A protein surface that mixes acidic side chains with tyrosines and aliphatic groups poses a double problem: a binder has to cover nonpolar patches without leaving nearby charges stripped of water and unpaired. The target here, a carboxypeptidase regulatory-like domain-containing protein from Pseudomonas, presented such a surface. All structures were predicted, and every verdict on binding was computed from those models rather than measured.

Target sequence: MNRVFSLVLATLALAASTQVTAHGLYCQCQAIGGEQIRCNGGMSDGTALPGATLDVVGYDDNTLLAGKLGDDSSFTFARPDGGFYVLLELGPGHTVEIDHKDIR

Starting minibinder, 79 residues: NHLTPKQILDLAFDLLVEMAKNAKSEEEAKEVFEEIAELMEFVKEQKMFALLKRMKKKLKKAFKKEFKEEAEKILKKFA

Computed backbone of the complex, before any changes:
């Protein structure tokens, strides 16, 4: 195991051991019929995030739909064909990704 | 107030890129590029799609001249 890879793994283990459950970013997406998907996003403490960036991105990294959470902290879109993920993003590394395979 | 796991992986990637830029031999450079590919594979397996996209962009930007062939080989794998 390379020294750099070992360092990364050790750092991840230390970060995992300090987990805190407050103020996390979350996103939940579900199929709602008619080939539509609704996503709800927010902070784990119940804070809504109206206007927060929510993009639908293809596996080729092209943005299929550039959206944002509405006043109800949700966003609804037509299910794209092919592989995609939903990206709720507050900043670099402060994201939630939902793979399309996990949307039921 | 802590760095997120994705931010930690992003920093580790930046370190690997700097190691590749400063490699003292072709063999050392190849070893570092193998580590870059392993980290990117882990990120992909964890479904950290935005981070993987960011890593691909950084790799392409960093190696436009030296080691371009090695970088493009990795980019093709994760296209």
């Amino acid at each position: 195991m390379n020294r750099v890879f070992s360092l990364v793994l050790a750092t991840l283990a230390l970060a995992a051991s300090t987990q805190v459950t407050a103020h996390g970013l979350y996103c939940q997406c579900q199929a709602i019929g008619g080939e539509q998907i609704r996503c709800n996003g927010g902070m784990s403490d119940g804070t809504a995030l109206p206007g927060a960036t929510l993009d639908v991105v293809g596996y080729d990294d092209n943005t299929l739909l550039a959206g944002k959470l509405g006043d109800d902290s949700s966003f609804t879109f037509a299910r794209p064909d092919g592989g995609f993920y939903v990206l709720l993003e507050l900043g670099p590394g402060h994201t939630v990704e939902i793979d399309h395979k996990d949307i039921r | 107030n802590h760095l997120t796991p994705k931010q930690i992986l992003d920093l580790a990637f930046d370190l690997l890129v700097e190691m590749a830029k400063n490699a003292k031999s072709e063999e050392e450079a190849k070893e570092v590029f193998e580590e870059i590919a392993e980290l990117m594979e882990f990120v992909k397996e964890q479904k950290m799609f935005a981070l993987l996209k960011r890593m691909k962009k950084k790799l392409k930007k960093a190696f436009k001249k030296e080691f371009k062939e090695e970088a493009e080989k990795i980019l093709k794998k994760f296209a």

In the starting model, the binder's third helix laid Phe49 against target Tyr59, Tyr85, Glu97 and Asp99, while its Lys53 and Lys56 met target Asp61. Binder Lys47 paired with target Asp99 and Asp102, and binder Lys6 with target Glu97. Each variant was compared with the parent, meaning the best design up to that point. All swaps were in the binder, and target residues are labelled as such.

## Variant 1

Leucine in place of Phe49, with threonine in place of Lys53, was predicted to diminish binding sharply. In the parent, the phenyl ring lay against two target tyrosines, and the lysine hydrogen-bonded to the backbone of target Asp61. The variant could not be placed reliably on the target. Loss of aromatic surface, shorter reach or both may have been responsible.

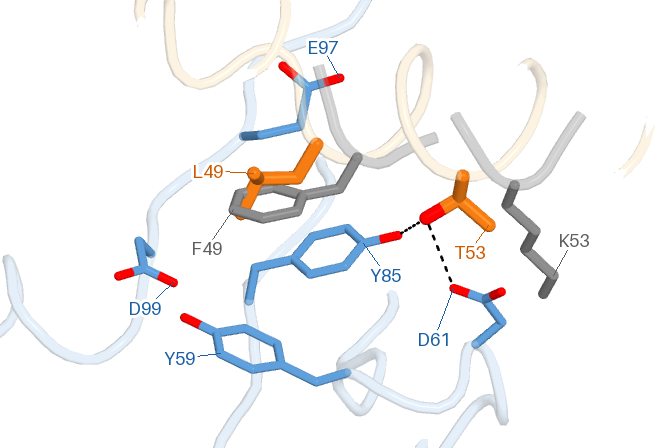
Leucine in place of Phe49 and threonine in place of Lys53, with old side chains gray, new ones orange, and target Tyr59, Asp61, Tyr85, Glu97 and Asp99 blue. Only one of the repeated predictions is pictured each time, with dashes for its possible hydrogen bonds; the description keeps to bonds found in a majority of the models.

## Variant 2

With lysine in place of Met48 and arginine in place of Lys53, predicted affinity fell steeply. Met48, in a loop, had only grazed target Glu97, and no dependable complex emerged after the swaps. Arginine preserved the positive charge at position 53, so either its broader head suited target Asp61 poorly or, just as plausibly, the loop needed its methionine.

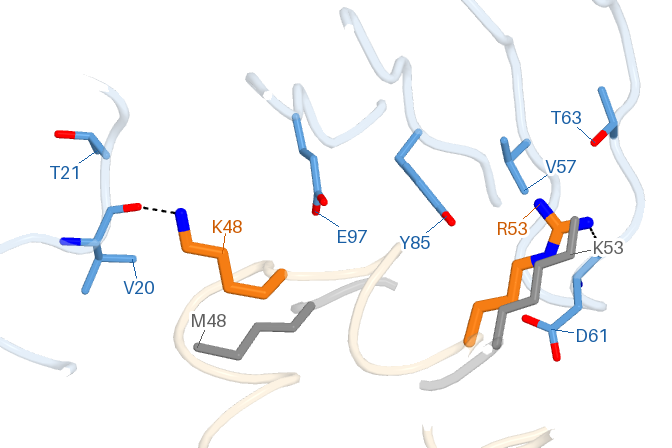
Arginine in place of Lys53 and lysine in place of Met48, with target residues including Asp61, Tyr85 and Glu97.

## Variant 3

Glutamate in place of Gln7 and glycine in place of Lys65 were predicted to be tolerated, ranking about level with the parent, which was retained. Position 7 lost its hydrogen bond to the backbone of target Pro92 but still rested against target Gly93, suggesting that the bond contributed little. Position 65 made no lasting contact in either form.

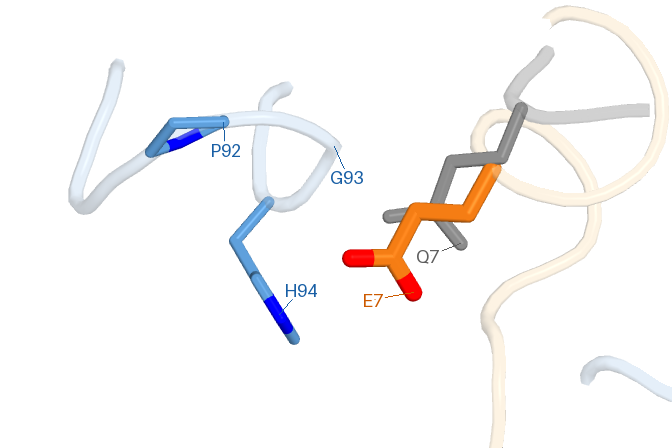
Glutamate in place of Gln7, beside target Pro92, Gly93 and His94.

## Variant 4

A variant carrying valine in place of Phe42 and lysine in place of Phe49 ranked far lower. Phe42, in the second helix, had no consistent target partner in this parent, making position 49 the likelier cause. Despite the nearby acids, a flexible cation was probably a poor substitute for a ring beside the target tyrosines, although the modelled complex was too uncertain to show this.

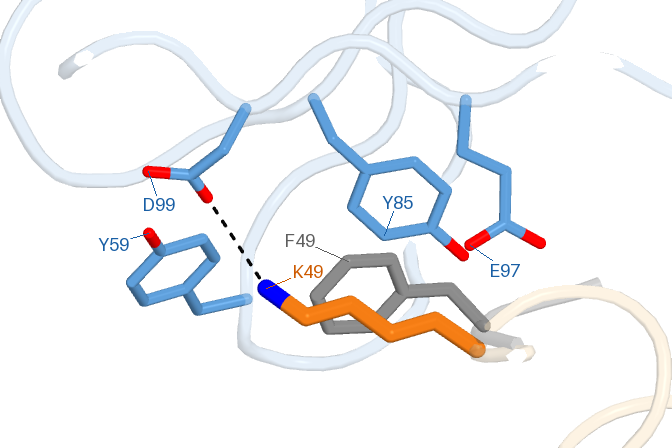
Lysine in place of Phe49, with target Tyr59, Tyr85, Glu97 and Asp99.

## Variant 5

Leucine in place of Met19, proline in place of Lys44 and histidine in place of Phe49 were together predicted to be severely damaging. Met19 had merely brushed target Val4, and Lys44 had no steady partner. No reliable arrangement was found. Proline could have distorted the second helix, while histidine offered the target tyrosines a smaller, more polar ring.

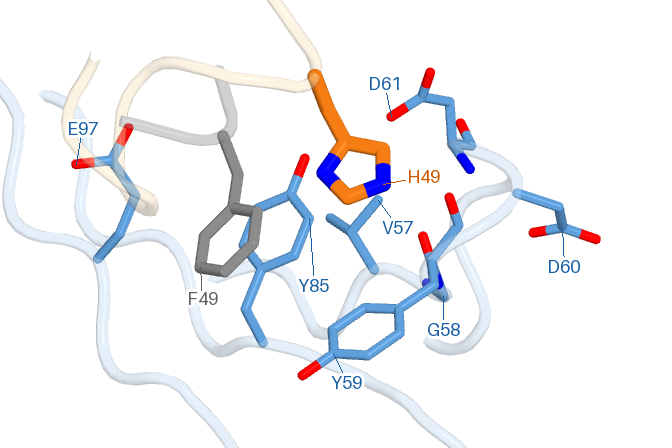
Histidine in place of Phe49, overlaid on the parent's pose, with target residues including Tyr59, Tyr85 and Glu97.

## Variant 6

Valine in place of Ala12 and phenylalanine in place of Lys53 produced a large fall in predicted affinity. Ala12 had not engaged the target, whereas Lys53 had lain along target Asp61. A phenyl side chain can neither donate a hydrogen bond nor offset an acid's charge, which may explain why the variant lacked a convincing binding mode.

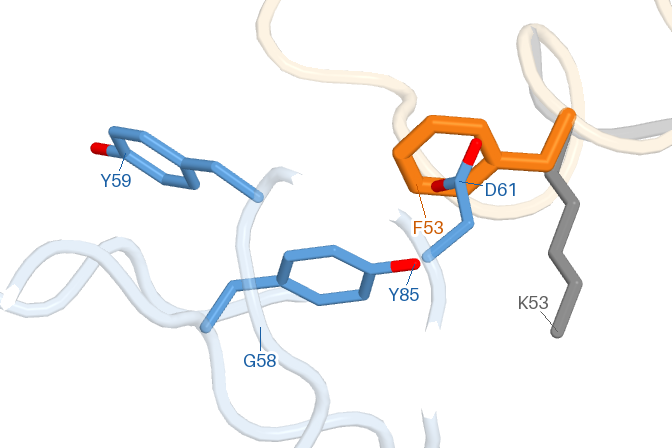
Phenylalanine in place of Lys53, overlaid on the parent's pose, with target Gly58, Tyr59, Asp61 and Tyr85.

## Variant 7

Combining glutamate in place of Lys6, histidine in place of Phe49 and arginine in place of Lys56 was predicted to diminish binding greatly. Lys6 had formed a salt bridge with target Glu97 and hydrogen bonds with target Thr95, and Lys56 had paired with target Asp61. Reversing the charge at position 6 plausibly introduced repulsion, but its effect could not be separated from the others, and the binder's placement was unresolved.

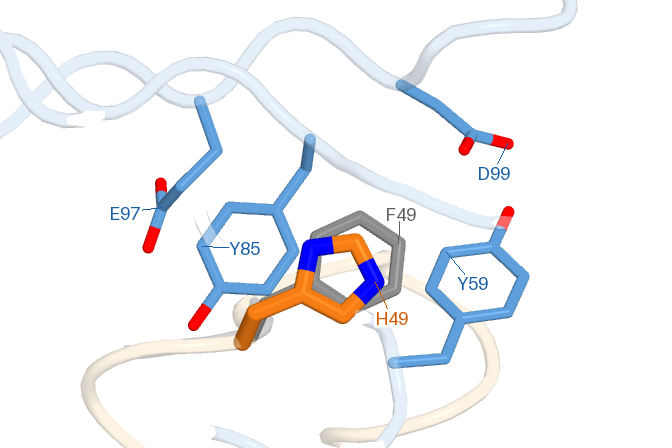
Histidine in place of Phe49, superimposed on the parent's pose, with target Tyr59, Tyr85, Glu97 and Asp99.

## Variant 8

Glutamate in place of Met19, glutamine in place of Ala50 and proline in place of Lys68 were predicted to boost binding, and this variant became the parent. Gln50 kept alanine's contact with target Leu87 and its backbone hydrogen bond to target Glu97. It also leaned on that glutamate and hydrogen-bonded to target Tyr85, as a longer side chain with an amide tip can. Glu19 gained a hydrogen bond to target Asn2, while position 68 remained uninvolved.

The binder also shifted, giving up the contacts of Thr4 and Lys6 with target Gly93 and the bond from Lys6 to the backbone of target Thr95. The new interactions apparently outweighed these losses, though no single swap could be credited.

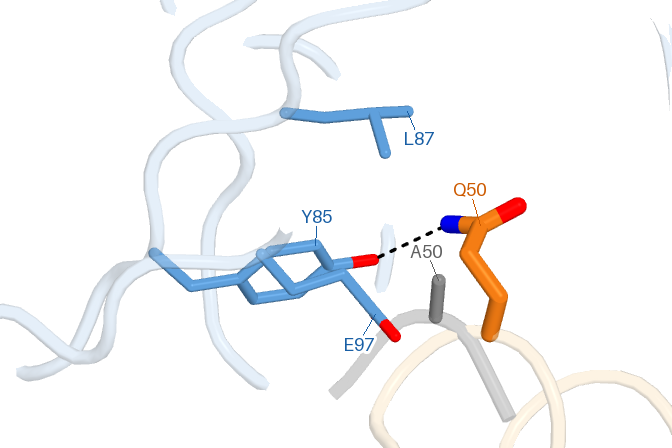
Glutamine in place of Ala50, with target Tyr85, Leu87 and Glu97.

## Variant 9

With lysine in place of Leu16 and alanine in place of Glu19, the design ranked far below the new parent. Leu16 had only skimmed target Asn2 and Ser6, and alanine could not reproduce the hydrogen bond from Glu19 to that asparagine. The complex became uncertain, perhaps through this loss or because a charge at position 16 disturbed the binder's own packing.

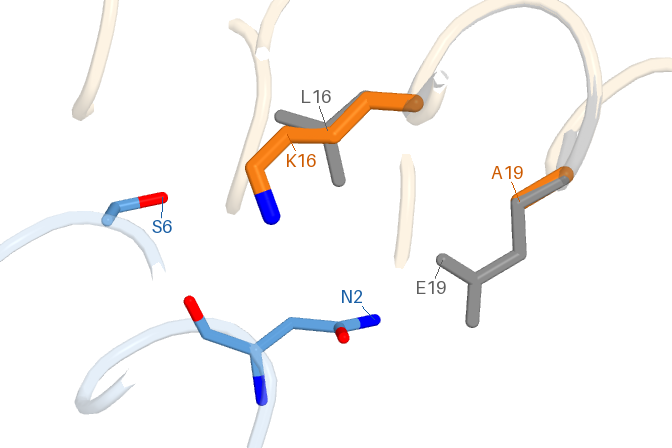
Lysine in place of Leu16 and alanine in place of Glu19, overlaid on the parent's pose, with target Asn2 and Ser6.

## Variant 10

Proline in place of Leu3 and glutamate in place of Gln7 were predicted to be advantageous, and both were carried forward. Neither position touched the target consistently before or after, so the contacts did not explain the gain. Glu7 had appeared without benefit in variant 3, but with a different parent and companion swap.

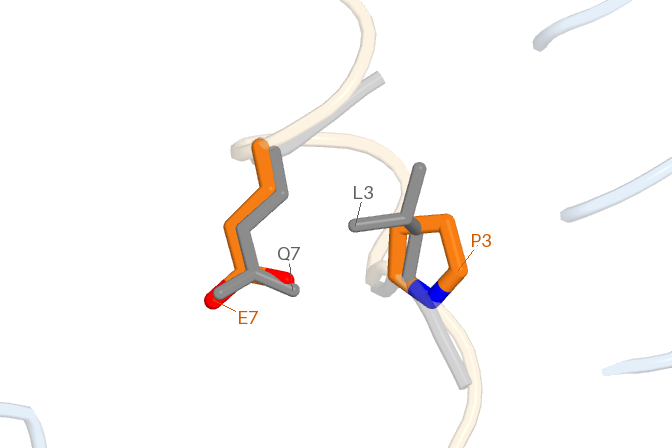
Proline in place of Leu3 and glutamate in place of Gln7, with no target residue near enough to be drawn.

## Variant 11

When methionine stood in place of Leu39 and tyrosine in place of Lys47, predicted affinity dropped sharply. Leu39 had made only glancing contact with target Val4, but Lys47 had reached from its loop to form salt bridges with target Asp99 and Asp102. Neutral tyrosine could not compensate this acidic pair, a likely reason that no trustworthy complex was obtained.

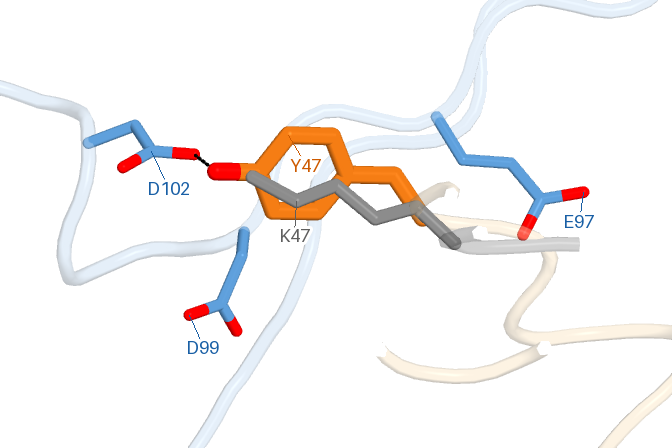
Tyrosine in place of Lys47, with target Glu97, Asp99 and Asp102.

## Variant 12

The variant with phenylalanine in place of Lys44 and leucine in place of Glu70 ranked higher and became the parent. Where the lysine had found no stable partner, Phe44 rested against target Tyr59, a ring that binder Phe49 also contacted. Fuller burial of that tyrosine was a plausible source of the gain, although Leu70, which stayed out of contact in the fourth helix, may have helped indirectly.

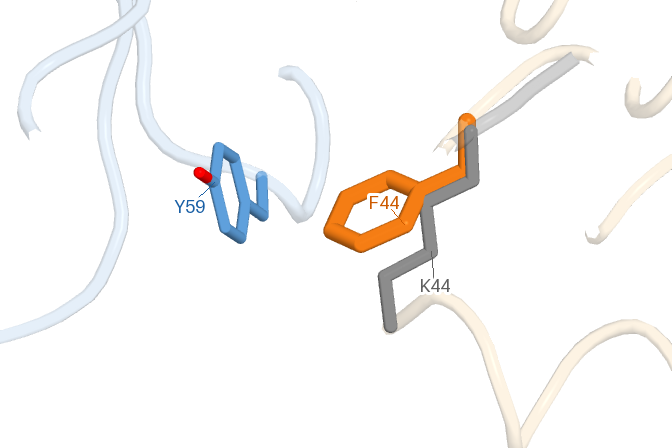
Phenylalanine in place of Lys44, beside target Tyr59.

## Variant 13

Aspartate in place of Phe42, arginine in place of Lys47 and glutamate in place of Lys56 were predicted to be highly damaging. By this stage Phe42 lay against target Val8 and Leu12, a nonpolar helical surface ill suited to a carboxylate. Glu56 would also be expected to repel target Asp61, the lysine's former partner. With the complex poorly defined, it remained unknown whether arginine could serve target Asp99 and Asp102.

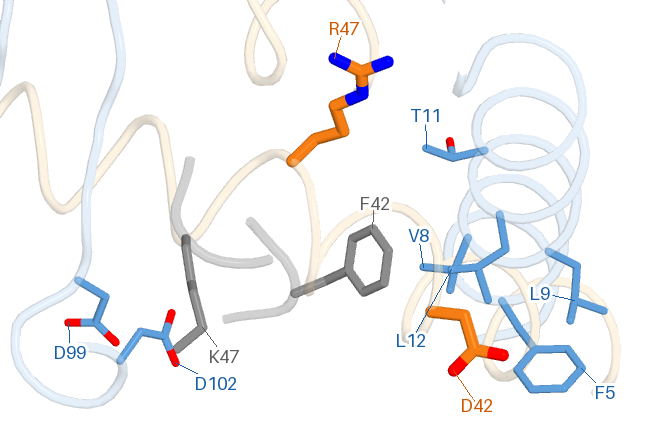
Arginine in place of Lys47 and aspartate in place of Phe42, overlaid on the parent's pose, with target residues including Val8, Leu12, Asp99 and Asp102.

## Variant 14

Tyrosine in place of Pro5 and isoleucine in place of Phe42 were predicted to diminish binding, though less drastically. The binder moved, position 5 lost contact with target Ala15, and position 42 left target Val8 and Leu12. Isoleucine, although hydrophobic, may have lacked the ring's reach, or the bulky tyrosine may have fitted poorly against the target helix.

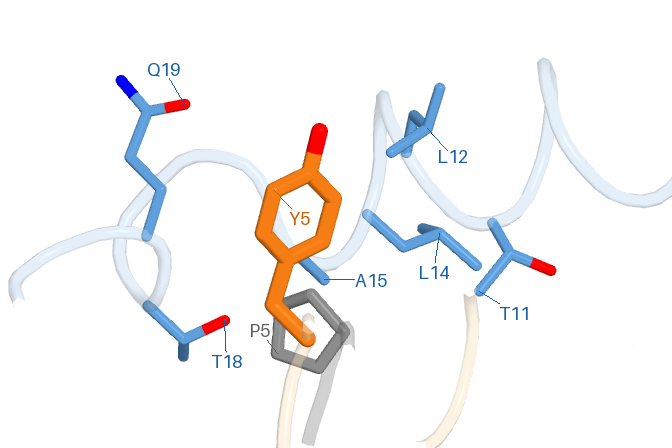
Tyrosine in place of Pro5, with target residues including Leu14, Ala15 and Thr18.

## Variant 15

With arginine in place of Lys6 and tyrosine in place of Phe44, predicted affinity fell a long way. The original residues had engaged target Glu97 and target Tyr59, respectively. Charge and aromatic character were both preserved, yet the binder could no longer be positioned with confidence. The contacts offered no clear explanation.

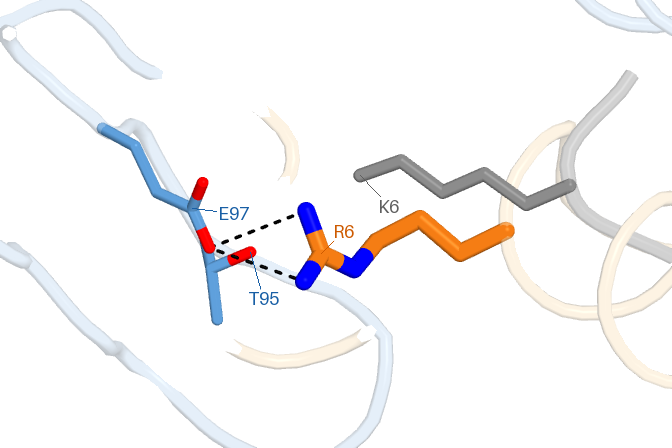
Arginine in place of Lys6, with target Thr95 and Glu97.

## Variant 16

Alanine in place of Phe49, together with leucine in place of Phe78, left the design ranked far lower. Phe78 had sat at the fringe of target Tyr59 and Asp60, whereas Phe49 had covered both target tyrosines at the site. A methyl group could not fill that space, which probably accounted for the absence of a credible complex.

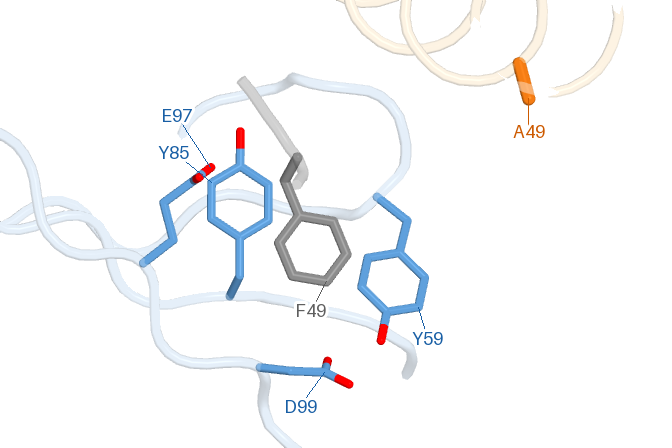
Alanine in place of Phe49, superimposed on the parent's pose, with target Tyr59, Tyr85, Glu97 and Asp99.

## Variant 17

Aspartate in place of Glu38, alanine in place of Lys56 and leucine in place of Ala79 were predicted to diminish binding severely. Glu38 and Ala79 had been marginal to the interface, near target Val4 and target Asp60. Lys56 had supplied a salt bridge to target Asp61 and a hydrogen bond to the backbone of target Tyr59. Removing its amine was the likeliest cause, though the variant's own contacts could not be established.

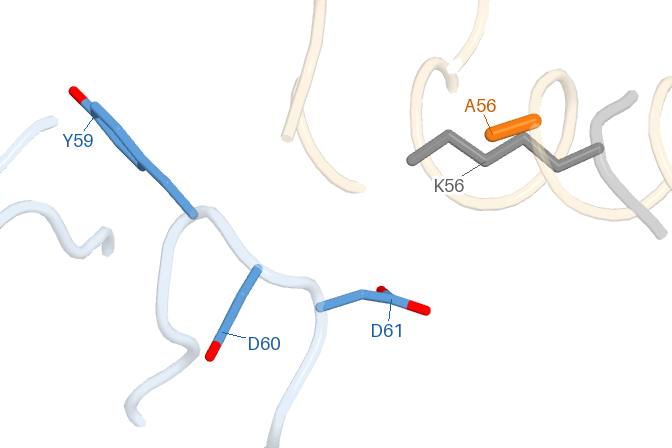
Alanine in place of Lys56, with target Tyr59, Asp60 and Asp61.

## The resulting design

Variant 12 was the best design overall and ranked far above the start. It carried Glu19, Gln50 and Pro68 from variant 8, Pro3 and Glu7 from variant 10, and its own Phe44 and Leu70.

Final sequence: NHPTPKEILDLAFDLLVEEAKNAKSEEEAKEVFEEIAELMEFVFEQKMFQLLKRMKKKLKKAFKKEFPELAEKILKKFA

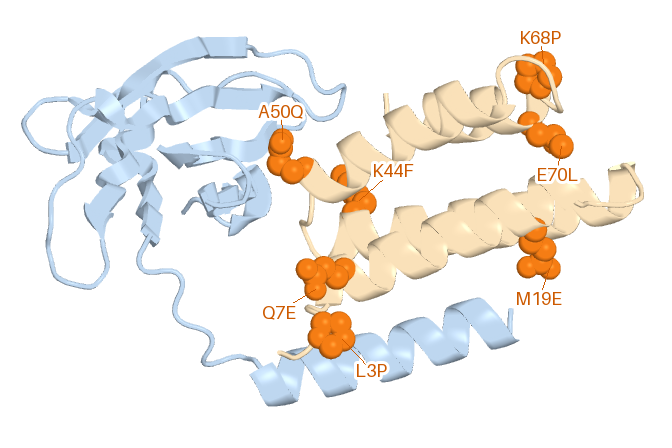
The whole final complex, with the target pale blue, the binder pale orange and side chains that differ from the start as orange spheres.

The predictions favored an aromatic centre flanked by lysines. Binder Phe49 covered target Tyr59 and Tyr85, with Phe44 joining it on the former and Gln50 hydrogen-bonding to the latter. Around them, Lys47 met target Asp99 and Asp102, Lys53 and Lys56 met target Asp61, and Lys6 met target Glu97. Along the target's N-terminal helix, the favored design presented nonpolar Pro5, Ile8, Leu9, Ala12 and Phe42, with Glu19 now forming a salt bridge to target Arg3.

Because swaps always came in groups, the role of each position remained an inference. Even so, every variant that replaced Phe49 or one of those interface lysines ranked far lower, including those that used arginine. The predictions therefore favored keeping these residues, along with phenyl rings at positions 42 and 44, and avoiding smaller or more polar side chains at 49, neutral or acidic replacements for the lysines, and charge against the nonpolar face of the target helix.